# Reshaping a nanobody against a DUF1659 protein

The nanobody studied here covers a helix and a neighboring strand of the DUF1659 domain-containing protein from Peptococcus simiae. The helix presents alanine, valine and leucine side chains edged by polar ones, while the strand adds a phenylalanine and an arginine and leads into an asparagine-bearing loop. All structures and binding effects described here are computed, not measured.

Target sequence: MALTLKSKRLRVAMNVGEDAKGKKRIRSRSFANINFDANESQLHSACTAVASLLTGSPDEFSLVTENVLTAG

Starting nanobody: QVQLQESGGGLVQPGGSLRLSCAASGLTSSSVLFGWFRQAPGKEREFVAMILWGVGLTDYADSVKGRFTISRDNGKNTVYLQMDSLKPEDTAVYYCAAALVTRDSYDVEGVETSWGQGTQVTVSS

Backbone model:
């Protein structure tokens, strides 16, 4: 039994203000072209750098992975 | 302090191509995120493309995917935006931006960022 990594994406969610009812407005970008060898610290630093150039303030950084479960 | 100088803007017909350059100086780190952004009159500045070596990050705004390519010259601190199949809606001032990526970049306020002065791209008949 093995998990085989199929995809890996960084998601950077930015709070860009509020709508008329005071609800947070979130604008996200996802980056699929990342080095699978990067560690979590490097990925977090990349997200921080991306967020520093985007409008708004950081809401959430996510690493989204998809894995295939196979009989190994 | 990183300093950025854009060049390569100009007037081009629809369907044409331009290559923007961004020369960076004053880099103190080998890990720098470079981005291209654009702003049309009366609109918010919008993300166009970004590249970060070491992590392998590249990405594009949906409106430019397949038409624009960001790249960085090996051994030089110059970033390029190749713009193909240009449309009138690509008309804007294009800005180069840089953010220094460190292992201690825990908060956006601790990230050193720089922006260029901008270069005008006009796509018109």

Residues are numbered sequentially along each chain, not by an antibody scheme. The binder's three variable loops, CDR1 to CDR3, all meet the target helix, and CDR2 also reaches target Arg29, Phe31 and Asn35. Every replacement is in the binder. Each variant is built on and compared with the reference, the best design so far, which is initially the starting nanobody.

## Variant 1: G54I and D59W

In CDR2, Gly54 grazes target Asn35, while Asp59 forms a salt bridge with target Arg29 and rests against Phe31. Predicted affinity declines from the reference.

Binder Ile54 finds no steady partner, and Trp59 meets target Leu10, Phe31 and Ala46. The nanobody shifts, losing the backbone hydrogen bond between its Val55 and target Asn35. In this setting, accommodating the large ring probably costs more than its packing returns.

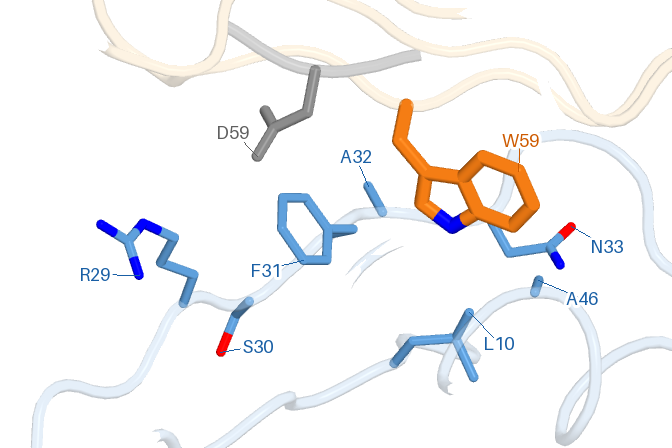
D59W with target Leu10, Arg29, Phe31 and Ala46, showing the old side chain in gray, the new one in orange and target residues in blue. Dashes in these pictures mark polar contacts in a single prediction; the text goes by what most predictions agree on, which may be fewer bonds.

## Variant 2: G56H and D59W

Gly56 in CDR2 skims target Asn33, Ile34 and Asn35, and Asp59 pairs with target Arg29. The modelled association is disfavored relative to the reference.

Binder His56 only brushes target Asn35, while Trp59 lies against target Leu10, Phe31, Asn33 and Ala46. The pose moves again, parting binder Leu33 from target Leu53. The shared tryptophan is the likely cause of both shifts.

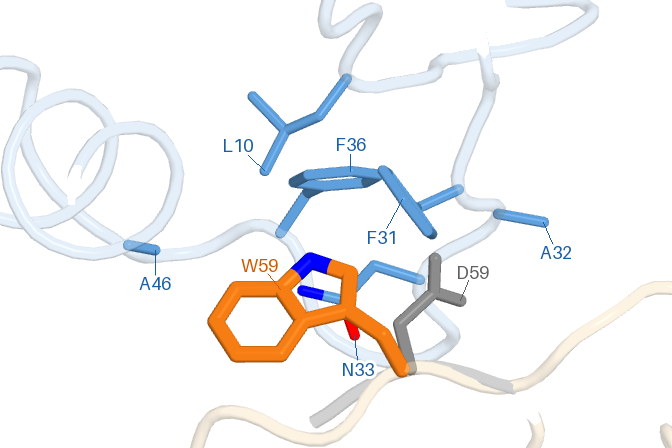
D59W near target Leu10, Phe31, Asn33 and Ala46, with the old binder laid onto the new pose.

## Variant 3: G56H and D107N

Gly56 lightly touches the target loop, as Asp107 in CDR3 does target Thr48. Predicted binding rises, and this variant becomes the reference.

Binder His56 settles against target Asn35, and binder Val55 and Leu57 gain target Ile34. In CDR3, Asn107 merely grazes target Ser41, and its neighbors gain and lose contacts. Fuller coverage of the loop may explain the improvement, though neither replacement is tested alone.

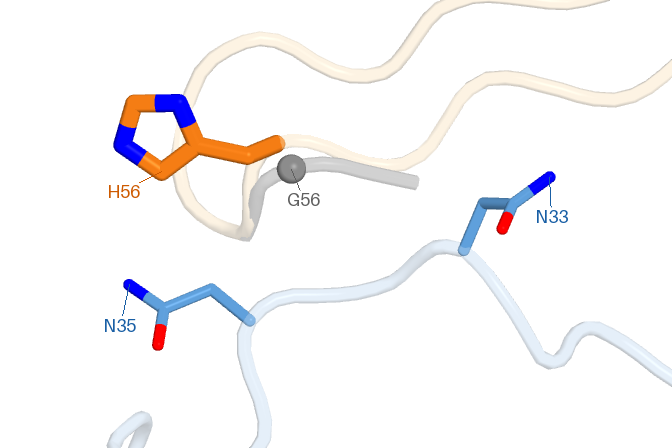
G56H beside target Asn33 and Asn35.

## Variant 4: A99F and E109Y

In CDR3, Ala99 sits against target Ala49 and Leu53, and Glu109 hydrogen-bonds to target His44, Ser45 and Thr48. By the model's reckoning, this variant is a far weaker binder than the reference.

No reliable pose emerges, so the new contacts are unknown. A rigid ring at position 99 may crowd the helix, and tyrosine is unlikely to reproduce a carboxylate's hydrogen bonds.

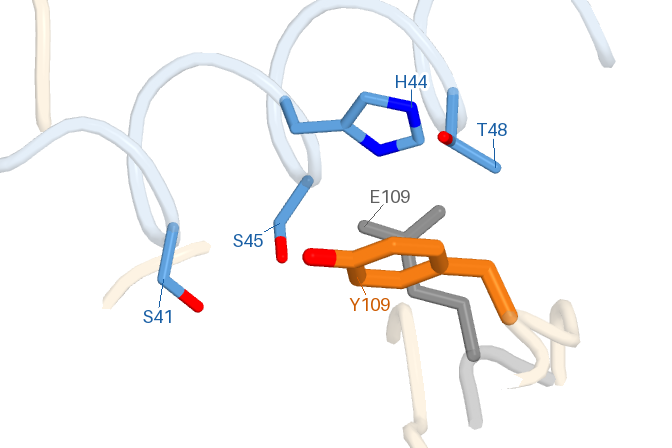
E109Y with target Ser41, His44, Ser45 and Thr48.

## Variant 5: R103L and E109H

Arg103 in CDR3 hydrogen-bonds to target Ser41 and Ser45, next to the polar patch held by binder Glu109. Computed affinity falls below that of the reference.

Binder Leu103 makes no lasting contact, and His109 only skims target His44 and Ser45. Giving up hydrogen bonds without gaining packing probably accounts for the decline.

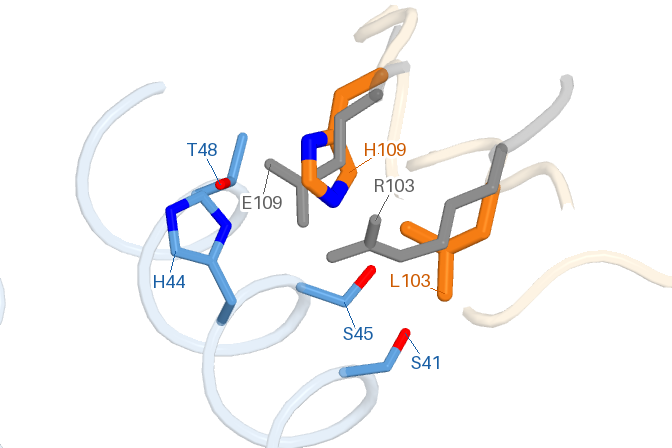
E109H and R103L with target Ser41, His44, Ser45 and Thr48.

## Variant 6: M50T and V101N

Met50 in CDR2 spans target Phe31 and Val50, while Val101 in CDR3 lies along target Ser45, Thr48 and Ala49. Association is predicted to be strongly disfavored.

Binder Thr50 reaches only target Phe31, and Asn101 trades its packing for a hydrogen bond to target Ser45. The salt bridge to target Arg29 also disappears. Polar groups must shed water to bind, so the new bond probably cannot repay the lost nonpolar contact.

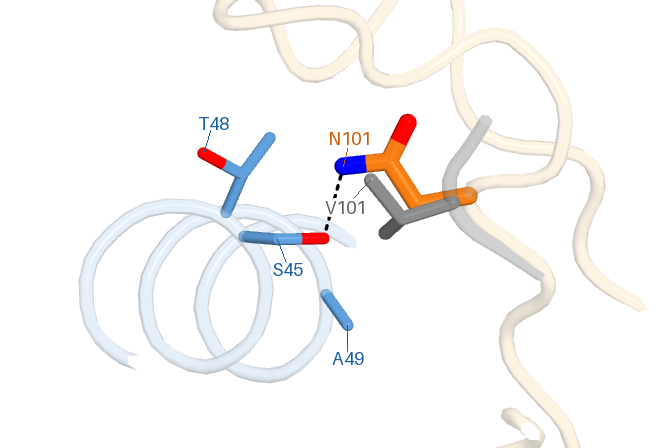
V101N with target Ser45, Thr48 and Ala49.

## Variant 7: L33G and V111D

Leu33 in CDR1 nestles against target Ala49, Val50 and Leu53, and Val111 in CDR3 touches target Ser52. Expected binding drops sharply.

The nanobody cannot be placed with confidence. Glycine probably leaves a gap over the hydrophobic helix face, while aspartate may bring an unpaired charge into the interface.

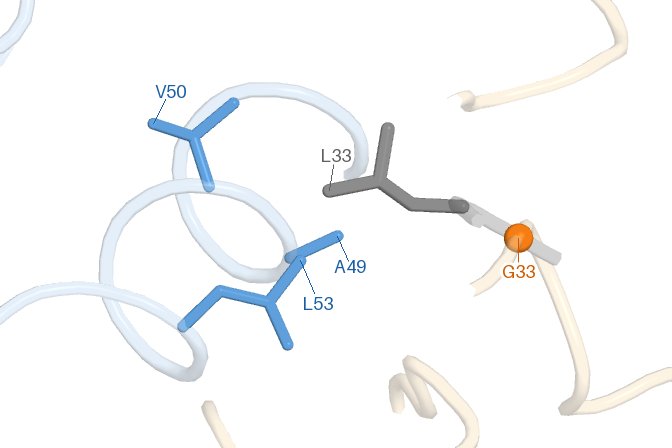
L33G with target Ala49, Val50 and Leu53.

## Variant 8: E109P and T113I

Glu109 bonds to the helix's polar patch, and Thr113, also in CDR3, contacts target Ser52 and Leu53. The model rates this variant a weaker binder than the reference.

Binder Ile113 keeps the same partners, whereas Pro109 hardly reaches target His44. The missing glutamate hydrogen bonds are the likelier cause.

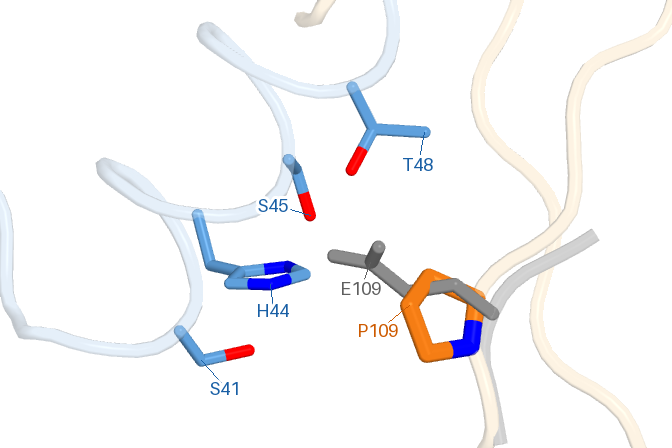
E109P with target Ser41, His44, Ser45 and Thr48.

## Variant 9: D59S and N107Y

Asp59 engages target Arg29 and Phe31, while Asn107 brushes target Ser41. Predicted affinity declines from the reference.

Binder Ser59 keeps target Phe31 and hydrogen-bonds to the backbone of target Ala32, while Tyr107 has no steady partner. The new bond apparently cannot offset losing both the salt bridge and binder Val55's backbone bond to target Asn35.

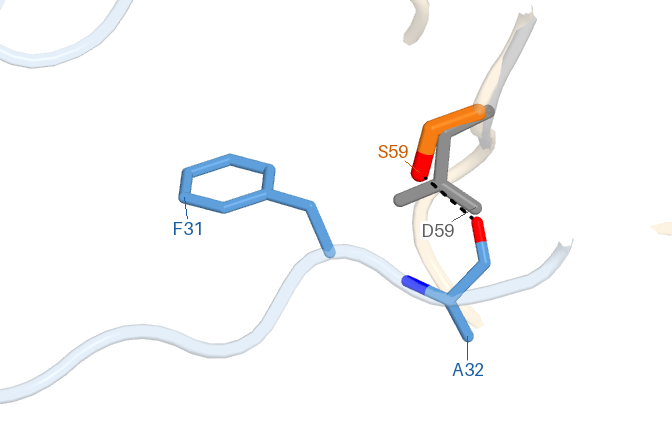
D59S near target Phe31 and Ala32, with the old binder laid onto the new pose.

## Variant 10: L33M, L57P, D59L and V111T

Leu33 covers the hydrophobic helix face, and Leu57 in CDR2 touches target Phe31 and Ile34. Asp59 pairs with target Arg29, and Val111 meets target Ser52. The computed association is disfavored relative to the reference.

In a shifted pose, binder Met33 meets target Ala46 and Ala49, and Pro57 meets target Ile34 and Asn35. Binder Leu59 and Thr111 retain target Phe31 and Ser52, respectively. The salt bridge, the backbone bond to target Asn35 and position 33's hold on target Val50 all vanish, and any of these losses could matter.

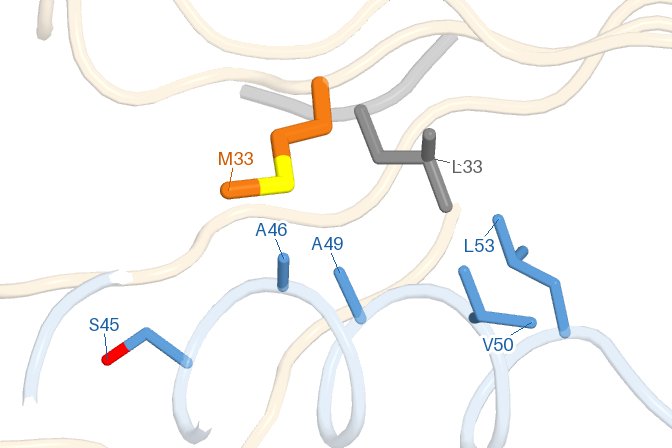
L33M with target Ala46, Ala49, Val50 and Leu53.

## Variant 11: L33Y and N107R

Leu33 rests on target Ala49, Val50 and Leu53, and Asn107 lies just within reach of target Ser41. Modelled binding drops.

Binder Arg107 holds no stable contact. Like methionine, Tyr33 touches target Ala46 and Ala49 but misses Val50 and Leu53, suggesting that leucine's branched shape suits this spot better than extra bulk.

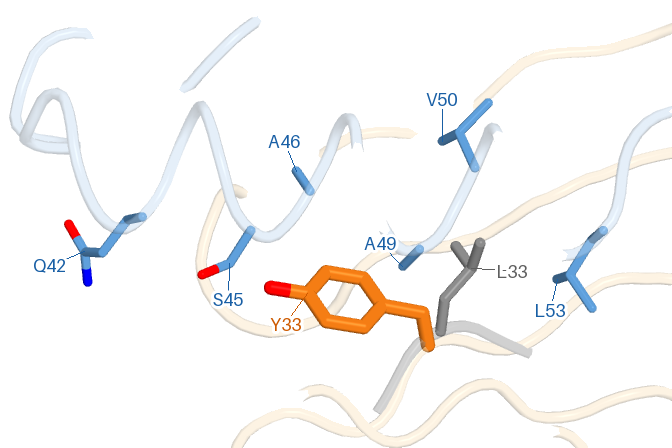
L33Y with target Ala46, Ala49, Val50 and Leu53.

## Variant 12: L33F, L52F, D59Y and V111I

Leu33 sits on the hydrophobic helix face, Leu52 in CDR2 on target Ala46, and Val111 on target Ser52, while Asp59 pairs with target Arg29. By the model's reckoning, this variant binds far more weakly.

The pose is too uncertain to read. Three new aromatic rings may overcrowd the interface, but no contacts are available to confirm that.

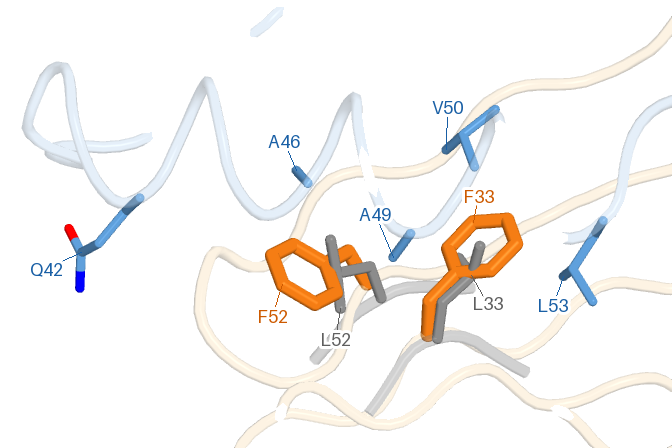
L33F and L52F with target Ala46, Ala49, Val50 and Leu53.

## Variant 13: L33V and D59F

Leu33 contacts target Ala49, Val50 and Leu53, and Asp59 contacts target Arg29 and Phe31. Computed affinity declines from the reference.

The shorter Val33 keeps only target Ala49. Binder Phe59 meets target Leu10, Phe31 and Ala46 in a shifted pose that lacks the backbone bond to target Asn35. Both the shortened reach and the displacement probably contribute.

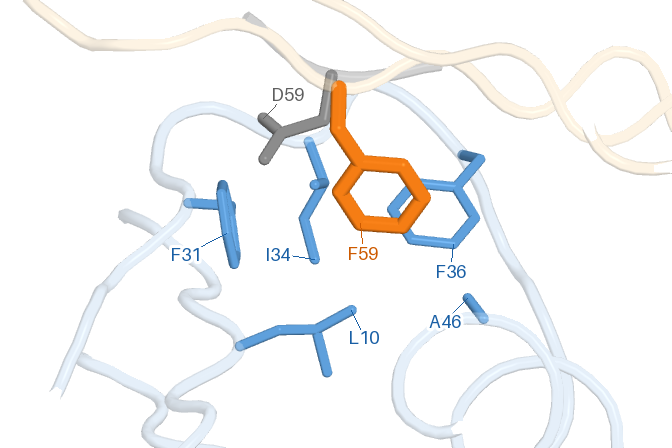
D59F near target Leu10, Phe31 and Ala46, with the old binder laid onto the new pose.

## Variant 14: L52N and G54I

Leu52 leans on target Ala46, and Gly54 has no steady contact in this reference. The predicted association is favored, making this variant the new reference.

Binder Asn52 only grazes target Ala46, while Ile54 lies against target Gln42 and hydrogen-bonds through its backbone to target Asn35. Binder Val55 and Leu57 leave target Ile34, the former for target Leu43 and Ala46, the latter for target Val50. CDR2 appears to seat more closely on the helix. G54I also features in the unsuccessful variant 1, so its value may depend on its neighbors.

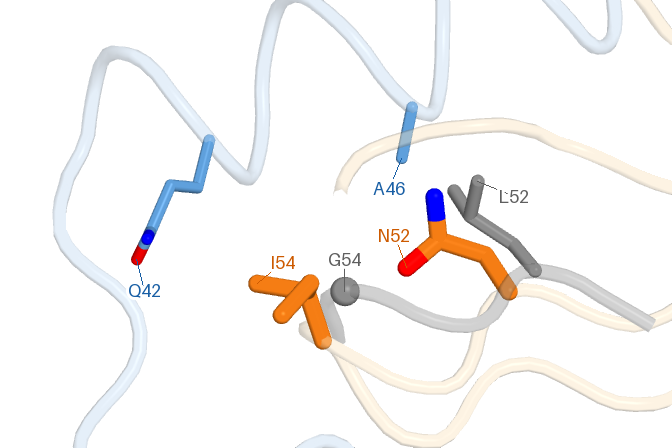
G54I and L52N with target Gln42 and Ala46.

## Variant 15: W53D, D59W, A99L and V108P

Trp53 in CDR2 has no stable target partner, and Asp59 engages target Arg29 and Phe31. In CDR3, Ala99 touches target Ala49 and Leu53, and Val108 now touches target Ala51, Ser52 and Pro58. Predicted binding rises, and all four replacements enter the reference.

Binder Trp59 gives up the salt bridge but spans target Arg29, Phe31, Val50, Leu53 and Leu54. Binder Leu99 and Pro108 keep their predecessors' partners, Asp53 stays free, and Val32 joins the interface. Unlike in variants 1 and 2, the tryptophan fits between the strand and the helix's leucines, perhaps because CDR2 has been reshaped. That packing is a plausible source of the gain, although no replacement is isolated.

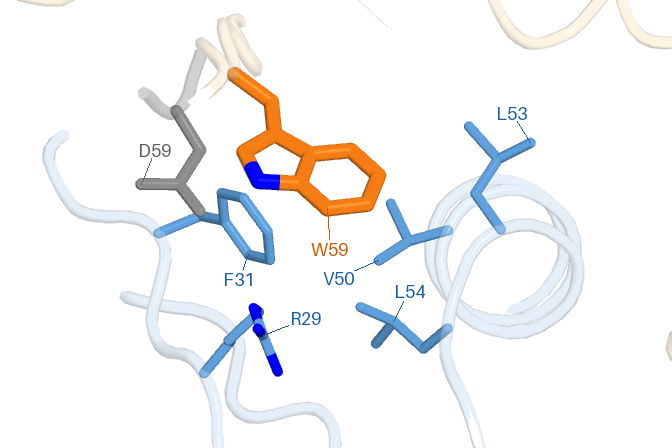
D59W with target Arg29, Phe31, Val50, Leu53 and Leu54.

## Variant 16: N52T and L99W

Asn52 skims target Ala46, and Leu99 presses against target Ala49 and Leu53. The model rates this variant a far weaker binder than the reference.

No trustworthy arrangement of the complex results. As in variant 4, an aromatic ring at position 99 may be too bulky, though binder Thr52 could also contribute.

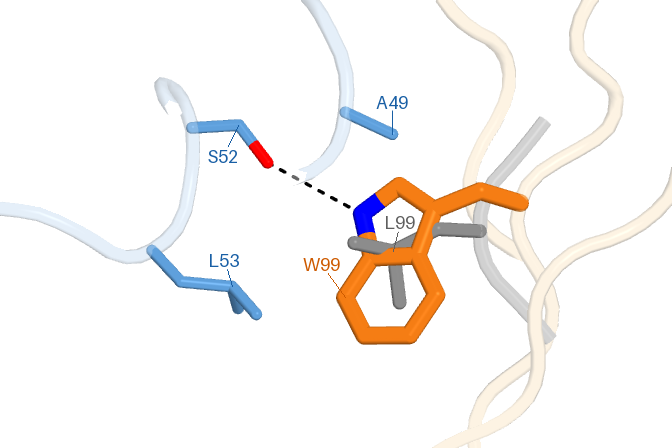
L99W with target Ala49, Ser52 and Leu53.

## Variant 17: T58F, W59Y, L99W and Y106L

Thr58 in CDR2 brushes target Phe31, and Trp59 bridges the strand and helix. Leu99 meets target Ala49 and Leu53, and Tyr106 in CDR3 meets target His44. Predicted affinity declines steeply.

Binder Phe58 remains marginal, and Leu106 touches target His44 and Phe61. Binder Tyr59 hydrogen-bonds to target Arg29 and keeps Phe31 and Leu54, but loses Val50 and Leu53. Binder Trp99 retains leucine's partners, yet binder Val32 loses the helix. The likely picture is too little bulk at position 59 and too much at 99.

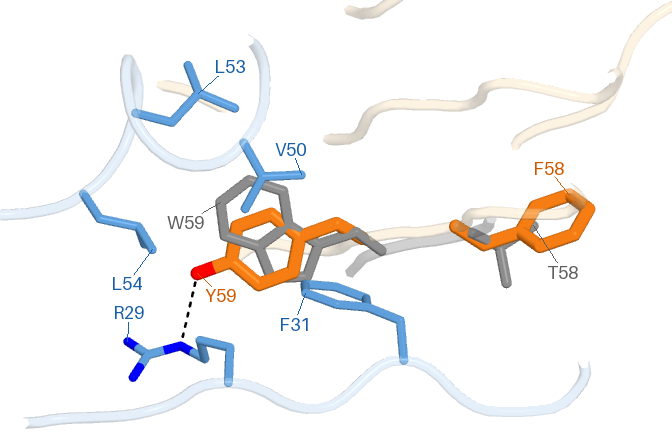
W59Y and T58F with target Arg29, Phe31, Val50, Leu53 and Leu54.

## What this target wants from a binder

The best design is variant 15, which carries L52N, W53D, G54I, G56H, D59W, A99L, D107N and V108P. It is predicted to bind far better than the starting nanobody, with a confidently modelled interface.

Final sequence: QVQLQESGGGLVQPGGSLRLSCAASGLTSSSVLFGWFRQAPGKEREFVAMINDIVHLTWYADSVKGRFTISRDNGKNTVYLQMDSLKPEDTAVYYCAALLVTRDSYNPEGVETSWGQGTQVTVSS

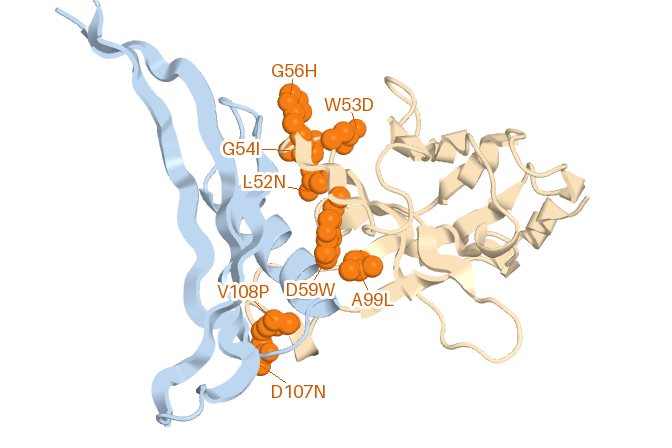
The final complex, with the target in pale blue, the binder in pale orange and side chains that differ from the start as orange spheres.

The predictions favor well-fitted nonpolar side chains over target Ala49, Val50 and Leu53. Binder Leu33, Leu57 and Leu99 supply them, helped by Val32, Val101 and framework Phe37 and Phe47, while binder Pro108 and Val111 cover target Ser52. At binder position 59, aspartate's salt bridge is preferred until tryptophan, alongside other replacements, can bridge target Phe31 and the helix's leucines.

At the edges, the predictions favor a CDR2 in which Ile54 and Val55 lie on the helix and bond through their backbones to target Asn35, with binder His56 alongside. They also favor keeping binder Glu109: it is not among the final design's main contacts, but every variant replacing it fares worse.

The predictions argue against replacing binder Leu33, placing an aromatic ring at position 99, making positions 50 and 101 polar together, or losing the backbone bond to target Asn35. Because every variant combines replacements, these preferences are inferences that depend on the surrounding residues.